# Nanobody mutations against a Nocardia DUF4351 domain-containing protein

Target, a DUF4351 domain-containing protein from Nocardia: MTGADRLRAEGRVEGRVEGRAEGRVEGEAKVLIRQITRKFGIPSAQVADTVRSAGTAQLELWADRILTATTLDEIFAP

Starting nanobody, numbered sequentially along the chain: QVQLVETGGGLVQAGGSLRLSCAASGNISSIFLMGWFRQAPGKQRELVAAINDFGNPFYADSVKGRFTISRDNTKGSVYLQMNSLKPEDTAVYYCAAPSEDSPDPLDFYWGRGTQVTVSS

Predicted starting complex, target first:
């Protein structure tokens, strides 16, 4: 096994881990947008972009808030 | 893979009514929302009304009180009753539903559209 083979294997593993983390965050954003859409109707592009660009902690906070929110503003409040 | 077919468009006098129908076929079991968009010449496509899988409707401000969206859960069909029609309602009306194959839940399947023309 050459050093190139080890580098390719390590790169593949790192790429898979990075892809999995991105996929998890992407999946959480997709679910949240779906729930917003069910509860409040189709969101604006700006709202959708805000959700798609957020990290896991932010997404989970918003997902908790949607349970009791009566407006979109309540979900995204600081 | 979902196919959407709109019917019910036509020419009507201002103040009149039309009822649009949208039949969905294909893998429709996971559709969580269906709706109607419209596009007038020279304008962007805009949301008119949507209804979720619990039967809760949502309306654009411009059509509230005049249009009613409804669904038939057993047929996967969605209807738009349009009353008190105005010339500014003239547009091609498109049925839409989310694409289950897309990572973006706001990526929709679209019908071919049906023309609604409201004459003054």
């Amino acid at each position: 096994m050459t050093g190139a083979d080890r580098l390719r294997a390590e790169g593949r593993v790192e790429g898979r881990v990075e892809g999995r983390a991105e996929g998890r965050v992407e999946g959480e954003a997709k679910v949240l947008i779906r729930q917003i859409t069910r509860k409040f109707g189709i969101p604006s592009a700006q709202v959708a972009d805000t959700v798609r660009s957020a990290g896991t902690a932010q997404l989970e906070l918003w997902a908790d808030r949607i349970l009791t929110a009566t407006t979109l503003d309540e979900i995204f409040a600081p | 893979q979902v196919q959407l077919v709109e019917t019910g468009g036509g020419l009507v006098q201002a103040g009149g009514s039309l009822r649009l129908s949208c039949a969905a076929s294909g893998n429709i079991s996971s559709i969580f929302l269906m709706g109607w968009f419209r596009q007038a010449p020279g304008k962007q496509r805009e949301l008119v009304a949507a209804i979720n899988d619990f039967g809760n409707p949502f309306y654009a401000d411009s059509v509230k009180g005049r249009f009613t969206i409804s669904r038939d859960n057993t047929k996967g069909s969605v209807y738009l009753q349009m009353n008190s029609l105005k010339p500014e309602d003239t547009a091609v009306y498109y049925c839409a539903a989310p694409s289950e194959d897309s990572p973006d839940p706001l990526d929709f399947y679209w019908g071919r559209g049906t023309q609604v023309t409201v004459s003054s």

All structures and binding outcomes here are computed predictions, not measurements.

## Leu106→Phe and Phe108→Met

Compared with the starting design, our first incumbent, Leu106→Phe with Phe108→Met in CDR3 is predicted to preserve affinity. Leu106 packs against target Ile33 and Pro43, whereas Phe only grazes Pro43; Met108 keeps the contact with target Ile42. The loop also lets go of target Lys30 and Arg52, so the contacts don't explain the tie. The incumbent stays.

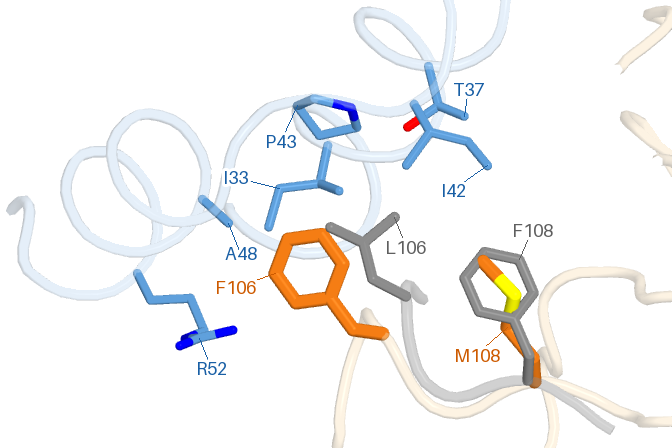
Leu106→Phe and Phe108→Met near target Ile33, Ile42 and Pro43, with old side chains gray, new ones orange and target residues blue. The close-ups each come from a single predicted structure, whose polar contacts are dashed; the text counts only contacts that most of the models share.

## Leu33→Phe and Asp53→Asn

Leu33→Phe with Asp53→Asn comes out as affinity-reducing in the prediction, with no reliable pose. In the incumbent, CDR1's Leu33 rests on target Thr37 and Ile42, and CDR2's Asp53 forms a salt bridge with target Arg38. Either added bulk or lost charge could be responsible.

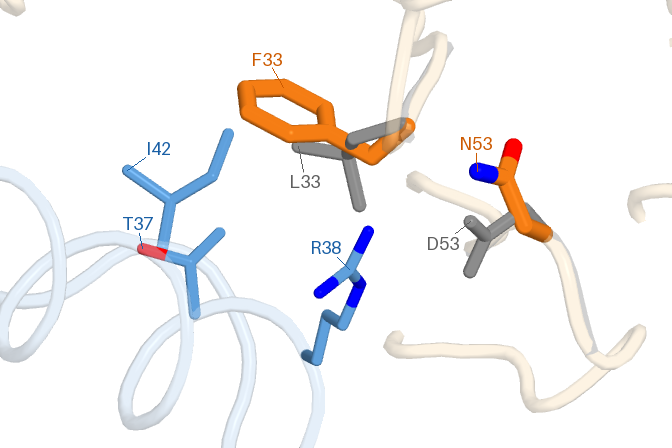
Leu33→Phe and Asp53→Asn laid onto the earlier pose, near target Thr37, Arg38 and Ile42.

## Pro105→Glu

Pro105→Glu costs predicted affinity. The CDR3 proline lies against target Lys30 and Ile33. Glutamate might seem a good partner for lysine, but no convincing complex forms, perhaps because the loop needs proline's compact, rigid ring.

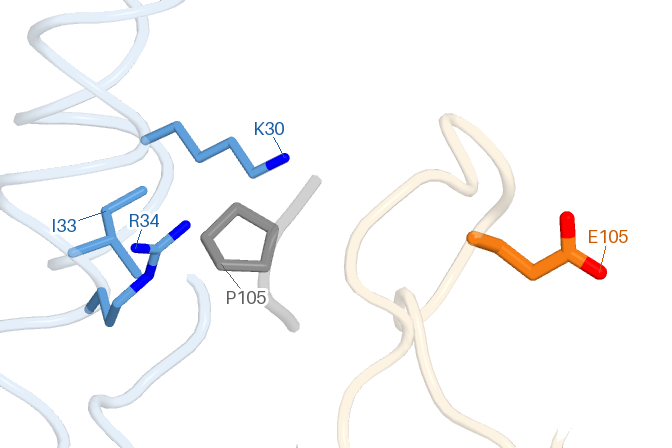
Pro105→Glu laid onto the earlier pose, near target Lys30, Ile33 and Arg34.

## Phe54→Ile

In the Phe54→Ile variant, the modelled interaction is preserved. This CDR2 ring only brushes target Arg38, and isoleucine makes no lasting contact, so there seems little to lose. The incumbent stands.

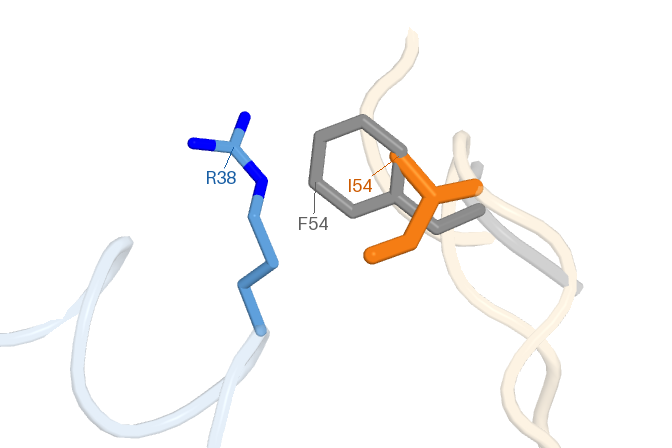
Phe54→Ile beside target Arg38.

## Leu33→Asp and Phe54→His

With Leu33→Asp and Phe54→His applied, binding is expected to fall, and the pose becomes uncertain. Since binder position 54 tolerated isoleucine, I suspect Asp33, which puts a charge where leucine met target Thr37 and Ile42.

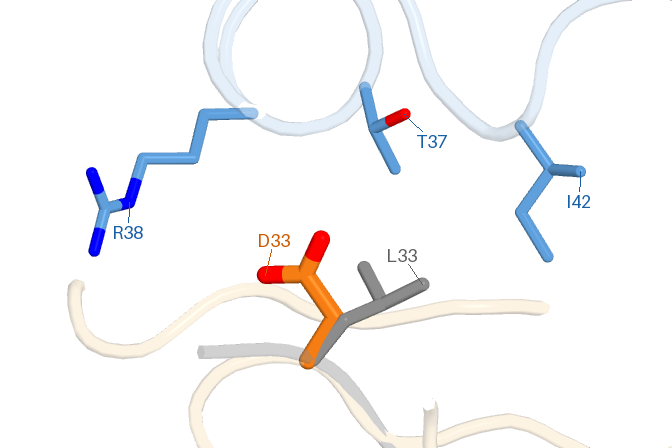
Leu33→Asp laid onto the earlier pose, near target Thr37, Arg38 and Ile42.

## Pro105→Leu

Set against the incumbent, Pro105→Leu is predicted to bind more weakly. Leucine could in principle cover target Lys30 and Ile33, yet it cannot be placed with confidence. Hydrophobicity alone apparently doesn't replace proline's shape or backbone restraint.

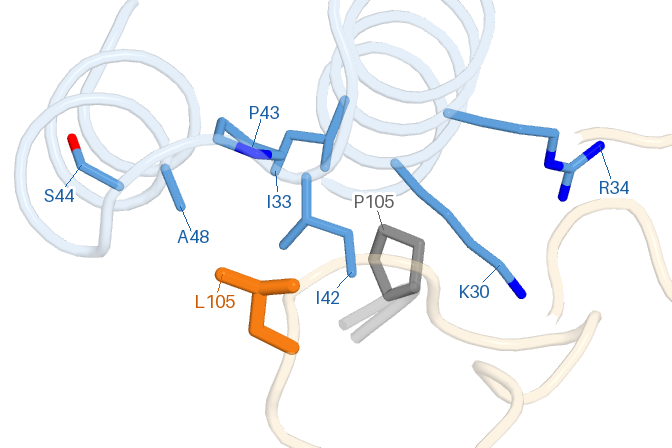
Pro105→Leu laid onto the earlier pose, near target Lys30, Ile33 and Ile42.

## Phe32→Leu and Phe58→Leu

Phe32→Leu with Phe58→Leu is predicted to reduce affinity, leaving no dependable pose. CDR1's Phe32 lies across target Arg34, Thr37 and Arg38, while CDR2's Phe58 covers target Lys39, Phe40 and Gly41. One or both sites probably need a broad, flat ring.

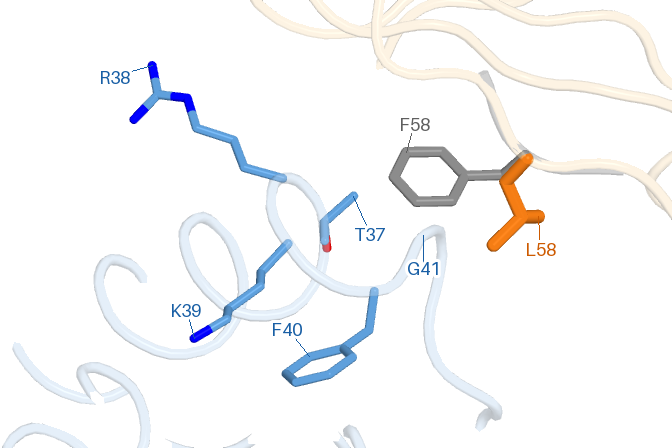
Phe58→Leu laid onto the earlier pose, near target Lys39, Phe40 and Gly41.

## Phe32→Tyr

Phe32→Tyr is computed to be affinity-enhancing and becomes the incumbent. Tyrosine packs against the same target residues, Arg34, Thr37 and Arg38, so the contacts don't account for the gain. A more polar aromatic ring may simply suit this arginine-rich helix face.

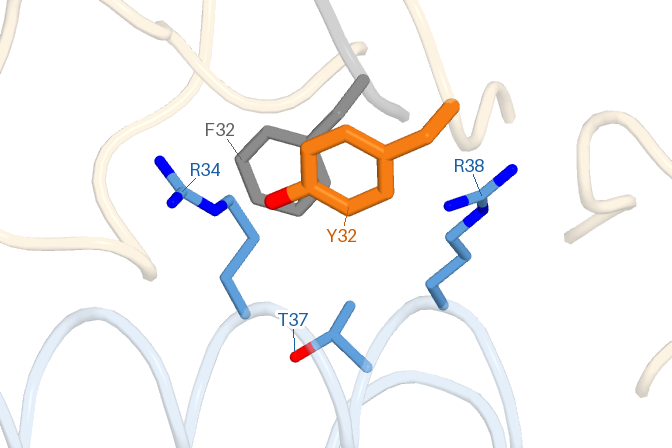
Phe32→Tyr against target Arg34, Thr37 and Arg38.

## Leu33→Trp and Phe58→Tyr

As a result of Leu33→Trp and Phe58→Tyr, much predicted affinity is lost, along with any trustworthy pose. Leu33 sits on target Ile42, and Phe58 on the target's Lys39 to Gly41 stretch. Both replacements are larger, and either could crowd the interface.

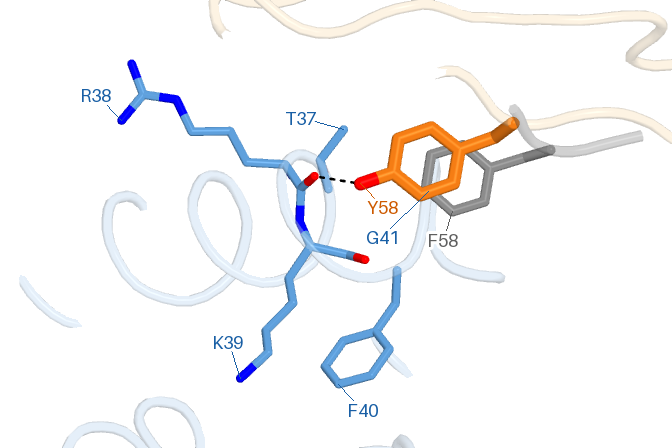
Phe58→Tyr near target Lys39, Phe40 and Gly41.

## Pro98→Leu and Ser102→Arg

In the variant carrying Pro98→Leu and Ser102→Arg, the modelled interaction is greatly strengthened, making this the new incumbent. The mutated CDR3 residues do little directly. Leu98 just reaches target Thr37, where proline had no steady contact, and Arg102 gives up serine's backbone hydrogen bond to target Lys30.

Their neighbours gain, however. The backbone of binder Pro103 now bonds to Lys30, and binder Glu100 packs against target Arg34 and forms a salt bridge with Arg38. This suggests the loop has resettled, though neither mutation can be credited alone.

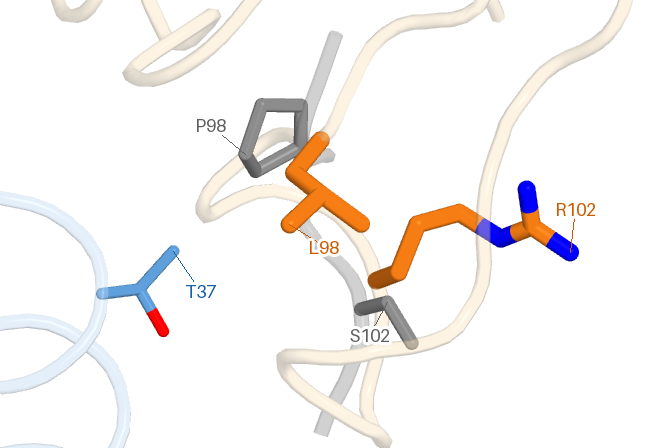
Ser102→Arg and Pro98→Leu, with target Thr37.

## Phe54→His

With Phe54→His applied, predicted binding is maintained. Phe54 now packs against target Arg38 and histidine does not, but that contact appears dispensable, as the isoleucine result also suggested. The incumbent keeps its place.

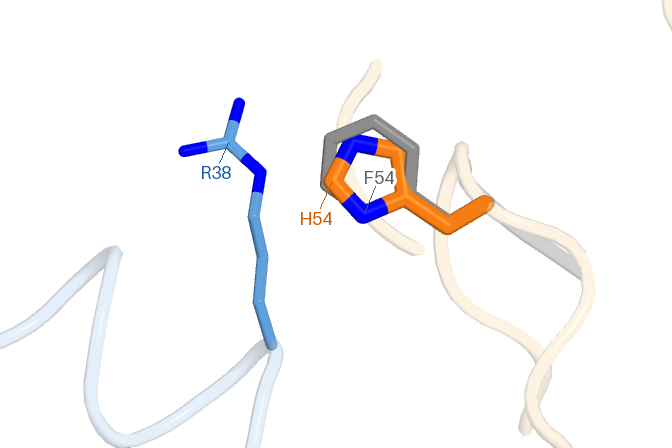
Phe54→His beside target Arg38.

## Tyr32→Glu and Phe58→Thr

Against the incumbent, Tyr32→Glu with Phe58→Thr is predicted to bind far more weakly, with no credible pose. The rings covering target Arg34, Thr37 and Arg38 and target Lys39 to Gly41 are both gone. An acid near the arginines apparently cannot make up for that.

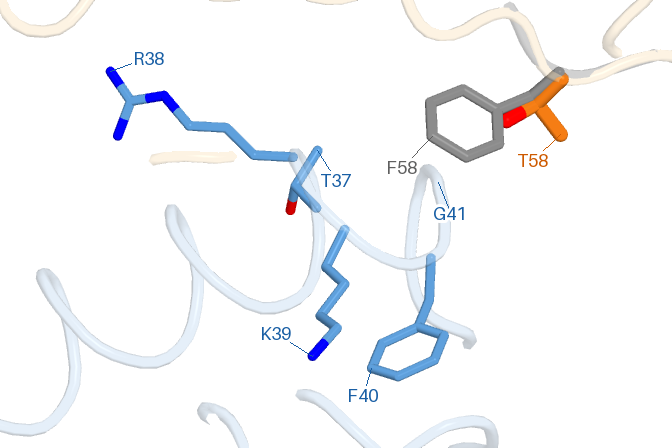
Phe58→Thr laid onto the earlier pose, near target Lys39, Phe40 and Gly41.

## Asp53→Met

Asp53→Met is predicted to reduce affinity sharply. The salt bridge to target Arg38 disappears, and methionine finds no stable contact in its place. As a lone mutation, this is good evidence that the binder needs the carboxylate here.

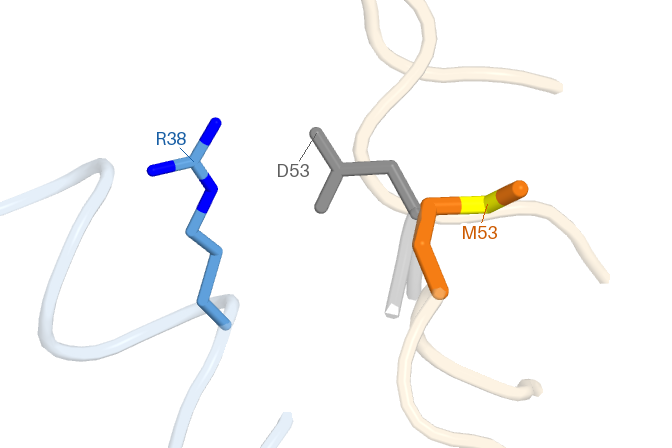
Asp53→Met beside target Arg38.

## Pro105→Trp

Pro105→Trp is strongly affinity-reducing in the prediction. Tryptophan keeps proline's contacts with target Lys30 and Ile33, reaches target Ala29 and Arg52, and both packs against and hydrogen-bonds to target Glu26. These extra contacts don't explain the loss; as with glutamate and leucine, the loop may miss proline's restraint.

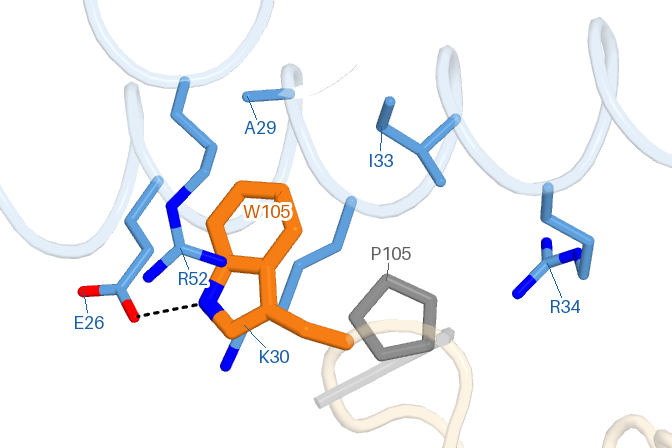
Pro105→Trp among target Glu26, Ala29, Lys30, Ile33 and Arg52.

## Glu100→Ala

With Glu100→Ala, predicted affinity is neither gained nor lost, and the incumbent remains. Alanine still touches target Arg34 but gives up glutamate's salt bridges to Arg34 and Arg38. Those bridges are therefore unlikely to explain the earlier CDR3 gain.

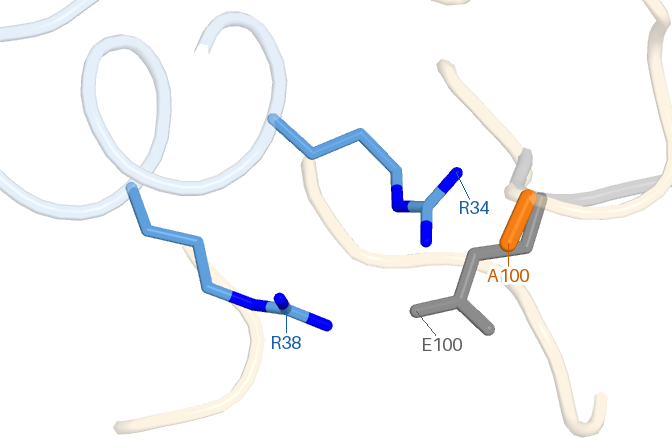
Glu100→Ala beside target Arg34 and Arg38.

## Tyr32→Asp and Asn52→Asp

In the Tyr32→Asp and Asn52→Asp variant, the modelled interaction is severely weakened and the pose unresolved. Tyr32's ring no longer covers the target helix. CDR2's Asn52 hydrogen-bonds to the backbone of target Arg38, and aspartate cannot donate such a bond. Either change could matter.

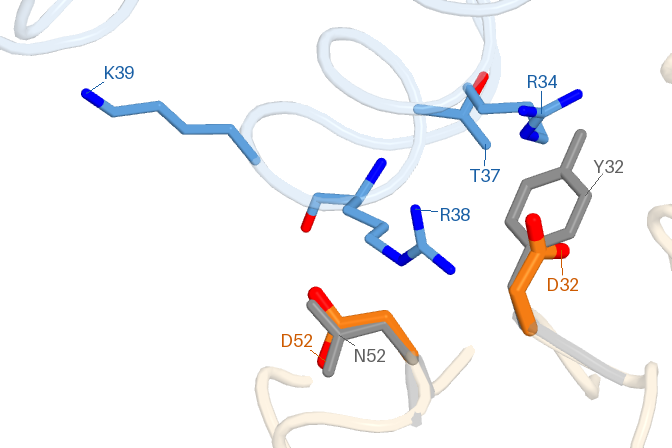
Tyr32→Asp and Asn52→Asp laid onto the earlier pose, near target Arg34, Thr37, Arg38 and Lys39.

## Asp53→Ala and Phe108→Trp

With Asp53→Ala and Phe108→Trp applied, binding is expected to drop steeply. Ala53 loses the salt bridge to target Arg38, which by analogy with methionine could be enough. Trp108 stays on target Ile42, but the binder's framework Phe37 loses its hold there. Binder Pro105 gains contact with target Arg34, while Glu100 loses its bridge to that arginine.

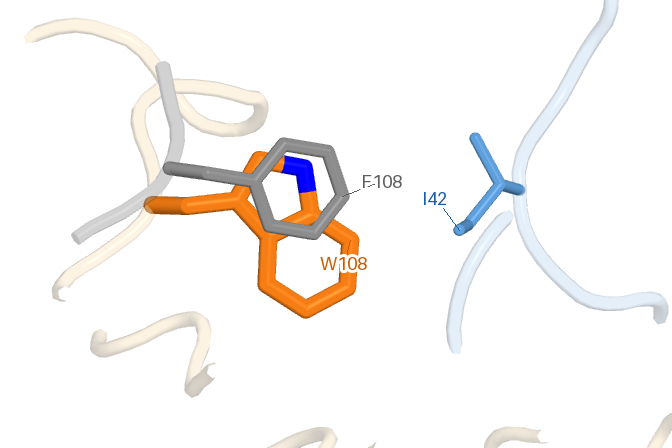
Phe108→Trp against target Ile42.

## Phe58→Val and Asp104→Gly

Beside the incumbent, Phe58→Val with Asp104→Gly is predicted to bind much more weakly, and no clear pose emerges. Valine offers less surface to target Lys39, Phe40 and Gly41, while glycine removes CDR3's salt bridge to target Arg52. The two effects cannot be separated.

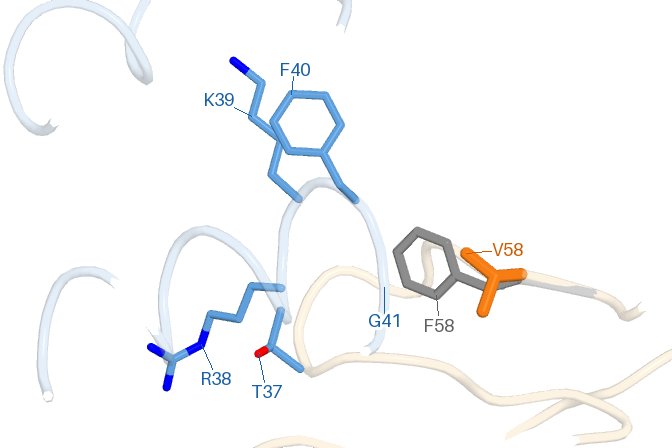
Phe58→Val laid onto the earlier pose, near target Lys39, Phe40 and Gly41.

## Leu98→Gly

Leu98→Gly is predicted to reduce affinity greatly. Only a glancing contact with target Thr37 disappears, too little to explain the drop. Leucine may instead support the shape of CDR3, which flexible glycine would loosen.

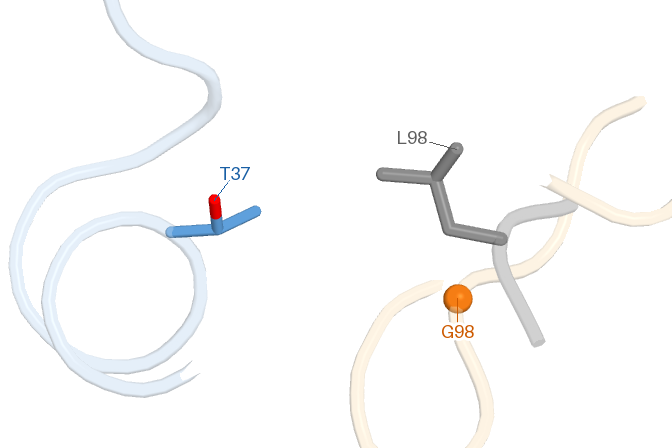
Leu98→Gly near target Thr37.

## The final design and what the target wants

The best design carries Phe32→Tyr, Pro98→Leu and Ser102→Arg, and is predicted to bind far better than the start, with a confidently modelled interface.

Final sequence: QVQLVETGGGLVQAGGSLRLSCAASGNISSIYLMGWFRQAPGKQRELVAAINDFGNPFYADSVKGRFTISRDNTKGSVYLQMNSLKPEDTAVYYCAALSEDRPDPLDFYWGRGTQVTVSS

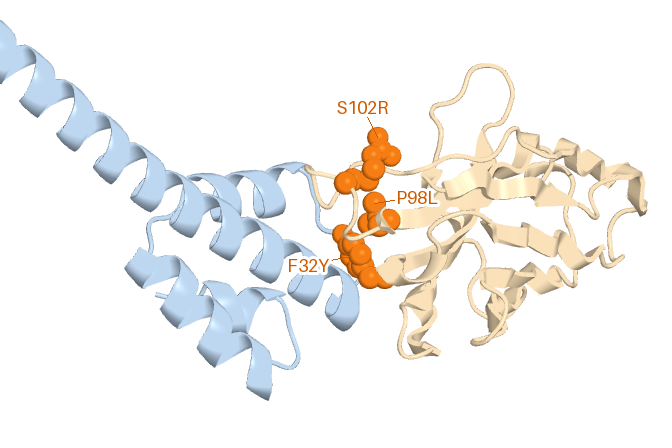
The final complex, with the target pale blue, the binder pale orange and the side chains that differ from the start as orange spheres.

The predictions favor a binder that meets the target's Arg34, Thr37 and Arg38 helix face with an aromatic residue at position 32, preferably tyrosine, and pairs Asp53 with Arg38. In CDR3 they favor Pro105 against target Lys30 and Ile33, and Leu98 together with Arg102, probably for the loop shape they produce.

The target's Ile42 is met by hydrophobic binder residues: Leu33, Phe108 and framework Phe37 and Leu47. Binder Phe58 covers the neighbouring Lys39 to Gly41 stretch, Asn52 bonds to the Arg38 backbone, and Asp104 pairs with target Arg52. These are sensible to keep, though none was tested alone. Binder positions 54 and 100 look more forgiving.

The predictions argue against removing the charge from binder position 53, replacing Pro105, putting glycine at 98, or trading interface rings for acids merely because the target surface is basic. Extra contacts alone are no assurance of better predicted binding.